# Mutating an antibody Fv against a bacterial DUF5615 protein

The target is a bacterial DUF5615 domain-containing protein, possibly just one domain of it. The site centres on a helix near the N-terminus, the loop and strand that follow, and part of a second helix.

Target sequence: MRFLLDEDVHVKLIDWLKEAGHDAIRVPSGFKNGQVIGLARTESRVLITRDKDFSNRFMYPPEKSAGVVVLSIHPPQLDKLISALTLLLEKLPSEKDFSGKLIILQEQGYRLLS

Starting Fv: VH: QVQLVQSGAEVKKPGSSVKVSCKASGGAIIKFKISWVRQAPGQGLEWMGWIRLYFGLANYAQKFQGRVIITADESSNTAYMELNSLKSEDTAVYYCAKSYLEEDKKRKTSTLYGLDIWGQGTMVTVSS VL: DIVLTQTPLSLPVSLGDQASISCRSSQSLLASNGNNYLHWYLQKPGQSPKLLIYKASDRFSGVPDRFSGSGSGTDFTLKISRVEAEDLGVYFCSQSVFWSTLTFGAGTKLELK

Predicted complex (target, then binder):
Amino acid sequence: MRFLLDEDVHVKLIDWLKEAGHDAIRVPSGFKNGQVIGLARTESRVLITRDKDFSNRFMYPPEKSAGVVVLSIHPPQLDKLISALTLLLEKLPSEKDFSGKLIILQEQGYRLLS
Amino acid sequence: QVQLVQSGAEVKKPGSSVKVSCKASGGAIIKFKISWVRQAPGQGLEWMGWIRLYFGLANYAQKFQGRVIITADESSNTAYMELNSLKSEDTAVYYCAKSYLEEDKKRKTSTLYGLDIWGQGTMVTVSS
Amino acid sequence: DIVLTQTPLSLPVSLGDQASISCRSSQSLLASNGNNYLHWYLQKPGQSPKLLIYKASDRFSGVPDRFSGSGSGTDFTLKISRVEAEDLGVYFCSQSVFWSTLTFGAGTKLELK
Repeated sequence: MRFLLDEDVHVKLIDWLKEAGHDAIRVPSGFKNGQVIGLARTESRVLITRDKDFSNRFMYPPEKSAGVVVLSIHPPQLDKLISALTLLLEKLPSEKDFSGKLIILQEQGYRLLS
Repeated sequence: QVQLVQSGAEVKKPGSSVKVSCKASGGAIIKFKISWVRQAPGQGLEWMGWIRLYFGLANYAQKFQGRVIITADESSNTAYMELNSLKSEDTAVYYCAKSYLEEDKKRKTSTLYGLDIWGQGTMVTVSS
Repeated sequence: DIVLTQTPLSLPVSLGDQASISCRSSQSLLASNGNNYLHWYLQKPGQSPKLLIYKASDRFSGVPDRFSGSGSGTDFTLKISRVEAEDLGVYFCSQSVFWSTLTFGAGTKLELK
């Protein structure tokens, strides 16, 4: 799958996504939320972010995107992030499963908000 | 040239534990995903788990969850598999193996696939 | 849990024969990157397994071109165009479509008639 990682996401997460066979890039430094979601939409990438503002469906409608994953794992330890994303990607293995979706990813599982 | 060299054969009693070592050379173990695979006499291959030290992760097959501990030590460049509460059914050859990392410099990707380097195997015999 | 079913479990051959081994998966092994995460190994008697084919069809380094892999999704085939004595042993298919787990097929023993 194709991902865009927000600046607030653990630095090693991109390495894991590539190792797991995904096309992942990071947001350029200093991008604001509008630029972040704009880039994700233009390049048809699933956005991964820790910024809960992206869970606001009126400000950032997920329907126009390839999908948005908001990480809700505190503290954001790398092993917990990878374990949660691993389970998410096993349950939702295709781009169709993410397209137009807002996903809240927690340590124990995920909530799909359309 | 990456090589994985395992510790020698062991004979164990039921209820005891075994710890098999897997020393890497020709590469740093922190860069590898190391799996442990066993083979009972005359049987097929059974995946037990892996360690990926760079991410601080280990994972175990459900059958071995709670009995197996997989670790690695960067300073000795060695991975370990410990199997507890041994039974006669645990008599097998135990292999360590690393996943093949395929790099595509044009696409800037590095993806893991099959197990390209295997240790020589360690026979563990569990008998009363 | 992904189950790999190999057929046949035993394949008697004469040297110089073609051989064909099937591996079927309970779930698709085709990932979103377009690659099939299905791999083939040969284990000769008394030796560790050796990687032959990865990504269903890519020959690993040093593997002779008489070995070929094909298939996609759930159905995969390993072919040997002309069996040599060094090819005798047990062939395993394996999957790694999810980064977190691996599974193996039961094996196919390639043996002389």

Numbering runs sequentially along each chain, without an antibody numbering scheme. All structures and binding changes here are computed predictions, not laboratory observations. Each trial is compared with the parent sequence, meaning the best design so far.

## Trial 1: light-chain S100K

Light-chain S100, in CDR-L3, hydrogen-bonds to target E90. With S100K, the modelled complex seems just as tightly bound, so the parent stays.

Lysine forms a salt bridge with E90, but light-chain S32, F98 and W99 lose packing against target M1, E90 and I82, respectively. The gain and losses may cancel.

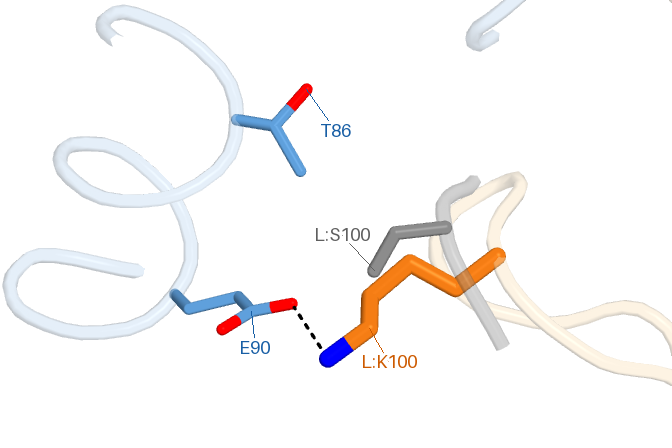
Light-chain S100K near target T86 and E90, with the old side chain gray, the new one orange and target residues blue. Each close-up shows one of several predicted models, with close polar atoms joined by dashes; the text counts only contacts that most of the models share.

## Trial 2: heavy-chain K108N

Heavy-chain K108, in CDR-H3, only grazes target K18. Judged against the parent sequence, K108N confers improved predicted binding and is carried forward.

Asparagine hydrogen-bonds to target K18, D23 and the A24 backbone. A neutral amide both donates and accepts hydrogen bonds, which probably suits this mixed-charge patch better than another positive charge beside K18.

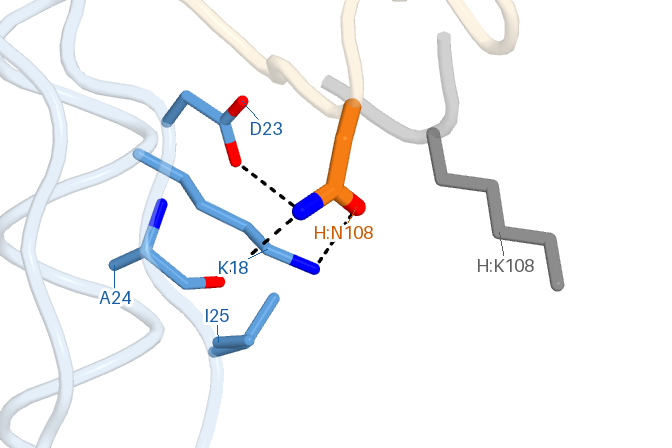
Heavy-chain K108N with target K18, D23, A24 and I25.

## Trial 3: heavy-chain F55L/G56S, light-chain N33D

In CDR-H2, heavy-chain F55 packs against target D15, W16, E19, L78 and I82, while G56 brushes target D79. Light-chain N33 hydrogen-bonds to the target's G21 backbone. Against the parent sequence, this variant likely loses on predicted binding and is dropped.

Leucine reaches only W16 and L78, serine makes no steady contact, and aspartate merely skims G21. Heavy-chain N108 also loses its bond to target D23. Reduced coverage of the helices is a plausible cause, though no mutation is isolated.

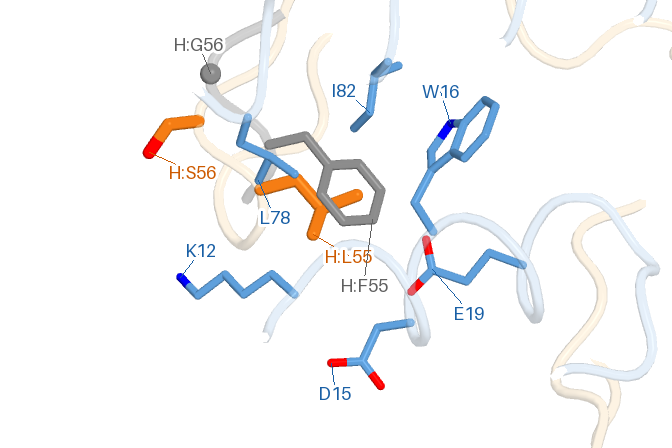
Heavy-chain F55L/G56S with target K12, D15, W16, E19, L78 and I82.

## Trial 4: heavy-chain F55N/S110G/T111A

Heavy-chain F55 bridges the target helices, S110 makes a backbone hydrogen bond with target E19, and T111 bonds to the target's K18 backbone and packs against G21. With these mutations, the complex is predicted to be far more loosely bound, and the parent stays.

The variant cannot be placed reliably, so its contacts are unknown. A small polar side chain may be a poor substitute for a ring lying against target W16 and I82.

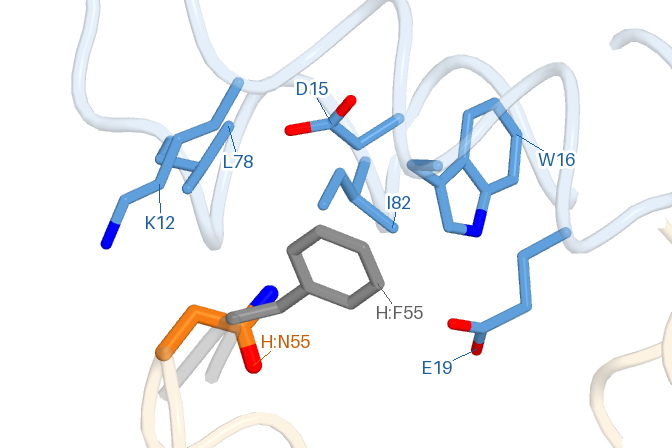
Heavy-chain F55N, laid onto the parent's pose, with target K12, D15, W16, E19, L78 and I82.

## Trial 5: heavy-chain T111I

Heavy-chain T111 hydrogen-bonds to the target's K18 backbone and rests on G21. T111I confers essentially no change in predicted binding and is not kept.

Isoleucine preserves the G21 packing but has no hydroxyl. Heavy-chain S110 picks up a backbone bond to K18 and T109 settles onto G21, while N108 loses its bonds to target K18 and A24. This looks like an even trade.

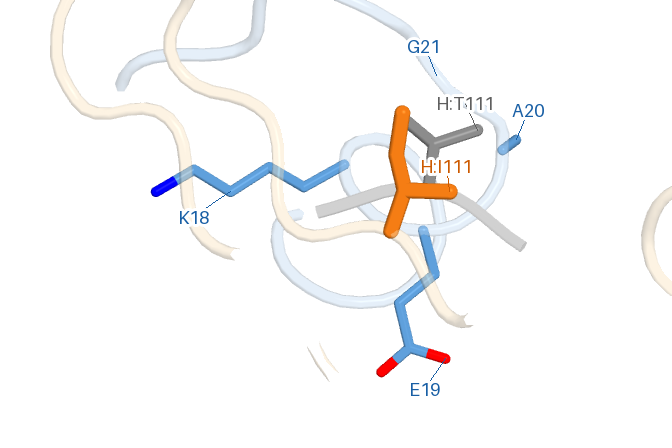
Heavy-chain T111I with target K18, E19, A20 and G21.

## Trial 6: heavy-chain R52G/Y54K, light-chain S32N

Heavy-chain R52 forms a salt bridge with target E19, and Y54 packs against and hydrogen-bonds to target K12 and D15. Light-chain S32 bonds to the target's M1 backbone. This variant likely loses heavily on predicted binding and is discarded.

No dependable pose emerges. Glycine cannot supply the salt bridge, and lysine puts positive charge near K12; either could contribute.

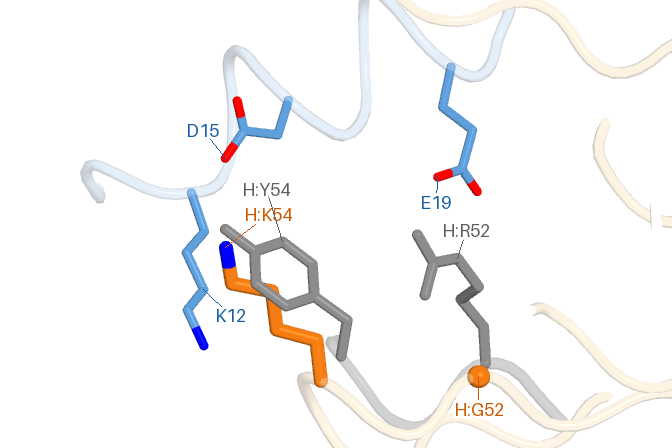
Heavy-chain R52G/Y54K, laid onto the parent's pose, with target K12, D15 and E19.

## Trial 7: heavy-chain A58T, light-chain N33V/F98P

Heavy-chain A58 has no steady target contact. Light-chain N33 bonds to the target's G21 backbone, and F98 packs against target E90. With these mutations, the modelled complex seems more tightly bound, and all three enter the parent sequence.

Threonine makes no steady contact either, valine only brushes G21, and proline packs against target A20. Heavy-chain T109 gains packing on target G21 and H22, and S110 bonds to the K18 backbone as T111 lets go. Proline may shape CDR-L3 to fit the helix end, but the credit cannot be divided.

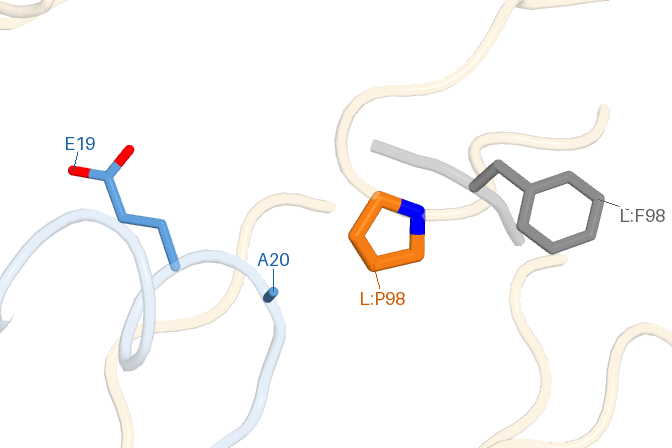
Light-chain F98P with target E19 and A20, the old binder laid onto the new pose.

## Trial 8: heavy-chain K33R/R107K/N108K

Heavy-chain K33, in CDR-H1, has no steady contact, R107 grazes target D23, and N108 hydrogen-bonds to target K18, D23 and the A24 backbone. This set confers greatly diminished predicted binding and is dropped.

Contacts at 33 and 107 hardly change. The restored K108 loses asparagine's bonds and sits near the like-charged target R45, while heavy-chain T109 and T111 lose their G21 packing. Together with trial 2, this points to lysine being a poor fit at 108.

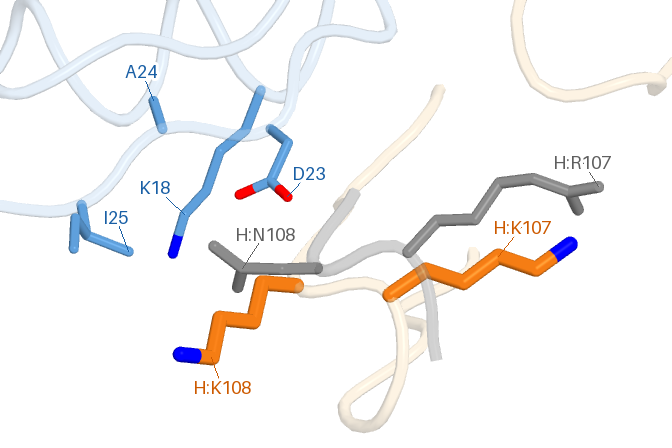
Heavy-chain R107K/N108K with target K18, D23, A24 and I25.

## Trial 9: heavy-chain Y54F/N108G/T111W

Heavy-chain Y54 engages target K12 and D15, N108 bonds around target D23, and T111 rests on target G21. This variant likely loses by a wide margin on predicted binding, so the parent stays.

Its pose is too uncertain to read contacts from. Removing the tyrosine hydroxyl and asparagine amide presumably costs hydrogen bonds, and tryptophan may crowd the target loop.

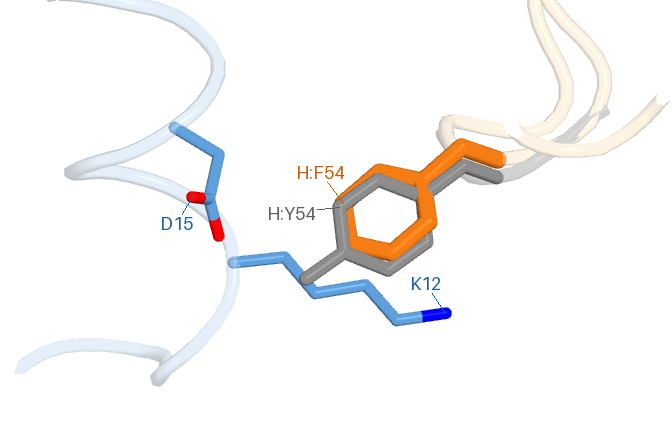
Heavy-chain Y54F with target K12 and D15.

## Trial 10: heavy-chain T111I/L112H, light-chain T101S

Heavy-chain T111 packs against target G21, and L112 packs against target E19 with a backbone hydrogen bond to it. Light-chain T101 has no steady contact. With these mutations, the modelled complex seems more tightly bound, and this becomes the parent sequence.

Isoleucine stays on G21, histidine packs against E19 and hydrogen-bonds to it through its side chain, and serine makes no steady contact. Light-chain W99 regains packing on target A20. Since T111I alone tied in an earlier parent, histidine's polar ring beside the glutamate is a plausible, unproven explanation.

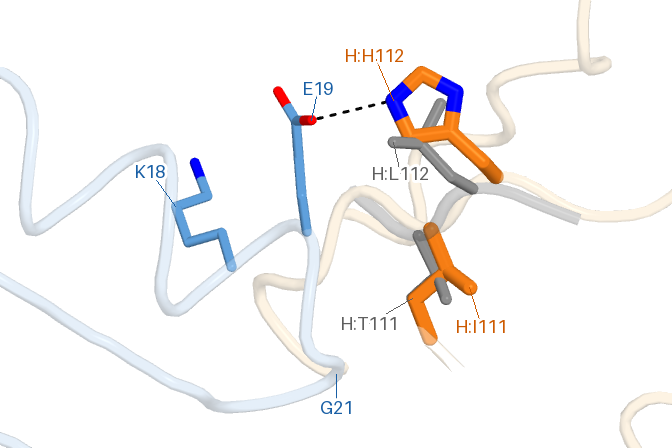
Heavy-chain T111I/L112H with target K18, E19 and G21.

## Trial 11: heavy-chain R52K/T109D/I111L

Heavy-chain R52 pairs with target E19, while T109 and I111 both pack against target G21. These mutations confer much weaker predicted binding and are not kept.

The pose shifts. Lysine has no steady contact, aspartate forms a salt bridge with target K18, and leucine packs against K18 instead of G21. Light-chain P98 and W99 lose contacts with target A20 and W16. The new ion pair apparently cannot repay these losses.

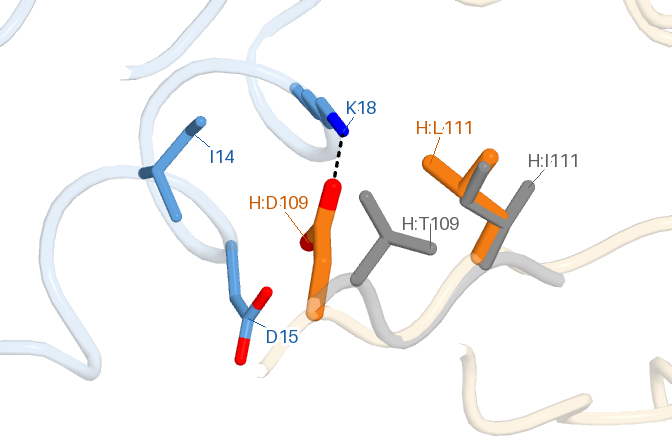
Heavy-chain T109D/I111L with target I14, D15 and K18, the old binder laid onto the new pose.

## Trial 12: heavy-chain T109Y/S110Q/I111H

Heavy-chain T109 and I111 lie against target G21, and S110 shares a backbone hydrogen bond with target K18. This variant likely loses on predicted binding and is dropped.

Tyrosine only skims target K18 and H22, while histidine keeps the G21 packing. Glutamine retains the backbone bond, packs against K18 and E19, and hydrogen-bonds to E19. The contacts do not readily explain the loss, though bulkier residues may strain CDR-H3.

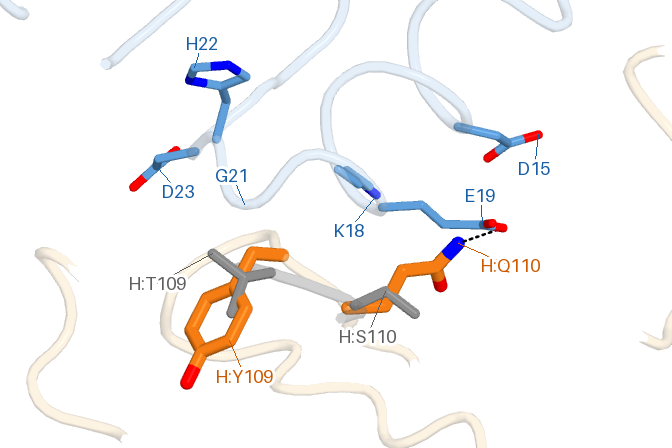
Heavy-chain T109Y/S110Q with target D15, K18, E19, G21, H22 and D23.

## Trial 13: heavy-chain R52H/Y54A, light-chain S32T

Heavy-chain R52 pairs with target E19, Y54 engages target K12 and D15, and light-chain S32 brushes target M1. With these mutations, the modelled complex seems far more loosely bound, and the parent stays.

Histidine hydrogen-bonds to and packs against E19, without a salt bridge. Alanine keeps only the backbone bond to K12, and threonine makes no steady contact. Heavy-chain F55 also slips off K12, so a weakened CDR-H2 grip is the likely cause.

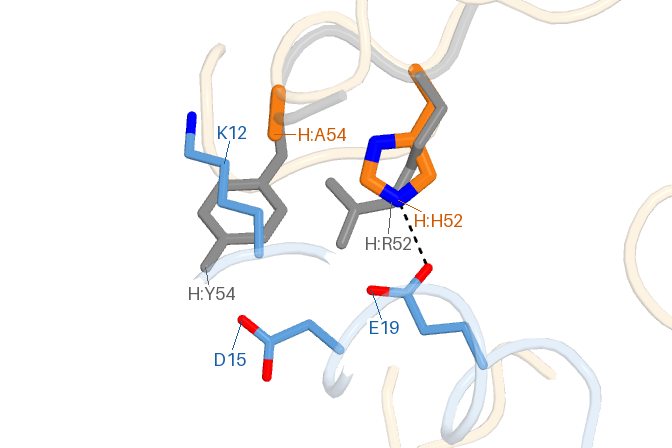
Heavy-chain R52H/Y54A with target K12, D15 and E19.

## Trial 14: heavy-chain S110G

Heavy-chain S110 makes a backbone hydrogen bond with target K18. S110G confers no real change in predicted binding and is not adopted.

Glycine keeps that bond, which needs no side chain. This suggests that trial 4's loss owed more to its other mutations, although the parent differed.

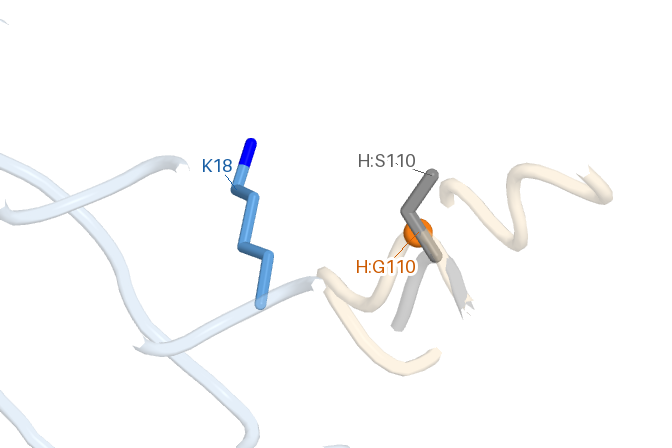
Heavy-chain S110G with target K18.

## Trial 15: heavy-chain R52V/F55M/I111F

Heavy-chain R52 pairs with target E19, F55 packs against target K12, D15, W16, E19 and I82, and I111 covers target G21. This variant likely loses heavily on predicted binding and is discarded.

It yields no trustworthy pose. Valine cannot pair with glutamate, methionine lacks a flat ring, and phenylalanine adds bulk beside G21; any of these could matter.

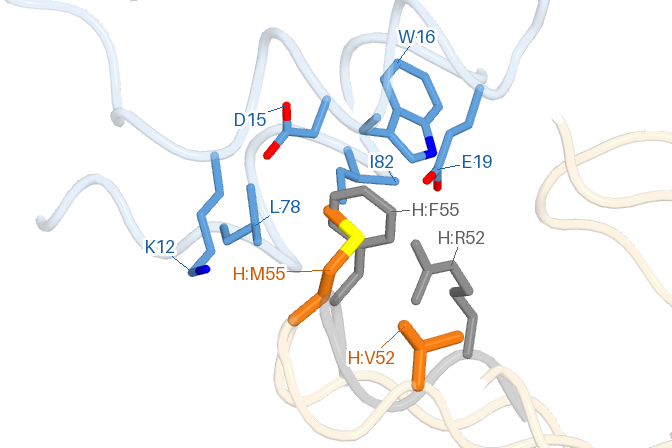
Heavy-chain R52V/F55M with target K12, D15, W16, E19, L78 and I82.

## The resulting design

The best design comes from trial 10 and carries heavy-chain A58T/K108N/T111I/L112H and light-chain N33V/F98P/T101S. It is predicted to bind far better than the starting Fv, with a confidently modelled interface.

Final Fv: VH: QVQLVQSGAEVKKPGSSVKVSCKASGGAIIKFKISWVRQAPGQGLEWMGWIRLYFGLTNYAQKFQGRVIITADESSNTAYMELNSLKSEDTAVYYCAKSYLEEDKKRNTSIHYGLDIWGQGTMVTVSS VL: DIVLTQTPLSLPVSLGDQASISCRSSQSLLASVGNNYLHWYLQKPGQSPKLLIYKASDRFSGVPDRFSGSGSGTDFTLKISRVEAEDLGVYFCSQSVPWSSLTFGAGTKLELK

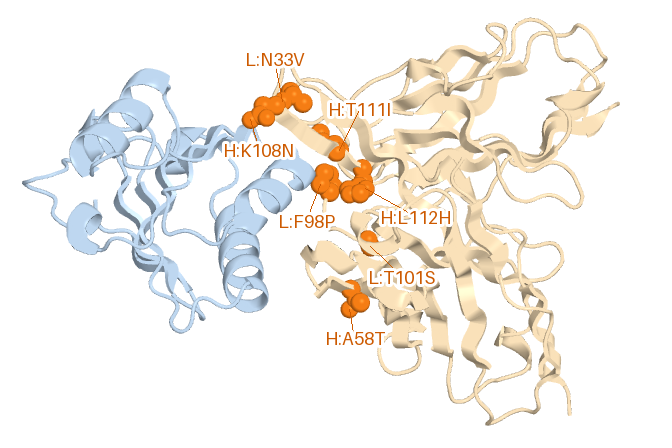
The whole final complex, with the target pale blue, the binder pale orange and side chains that differ from the start as orange spheres.

## What this target wants from a binder

The predictions favor a firm hold on the target helix spanning K12 to A20. Heavy-chain R52 supplies a salt bridge to E19, Y54 a hydrogen-bonding ring at K12 and D15, and F55 a hydrophobic ring across W16 and I82. Every variant altering these positions fares worse, though always alongside other mutations. Light-chain P98 and W99 add nonpolar packing around target A20, with W99 also covering W16.

In CDR-H3, the predictions favor a neutral amide at heavy-chain 108 facing target D23, the only improvement isolated by a single mutation. The best design also has compact, branched side chains at 109 and 111 against target G21, and histidine at 112 beside E19. Position 110 binds through its backbone and accepts serine or glycine.

They argue against lysine at heavy-chain 108, stripping CDR-H2 of its arginine or rings, and probably large aromatics beside target G21. New salt bridges to target E90 or K18 bring no predicted gain in the variants tried, where existing contacts are lost at the same time.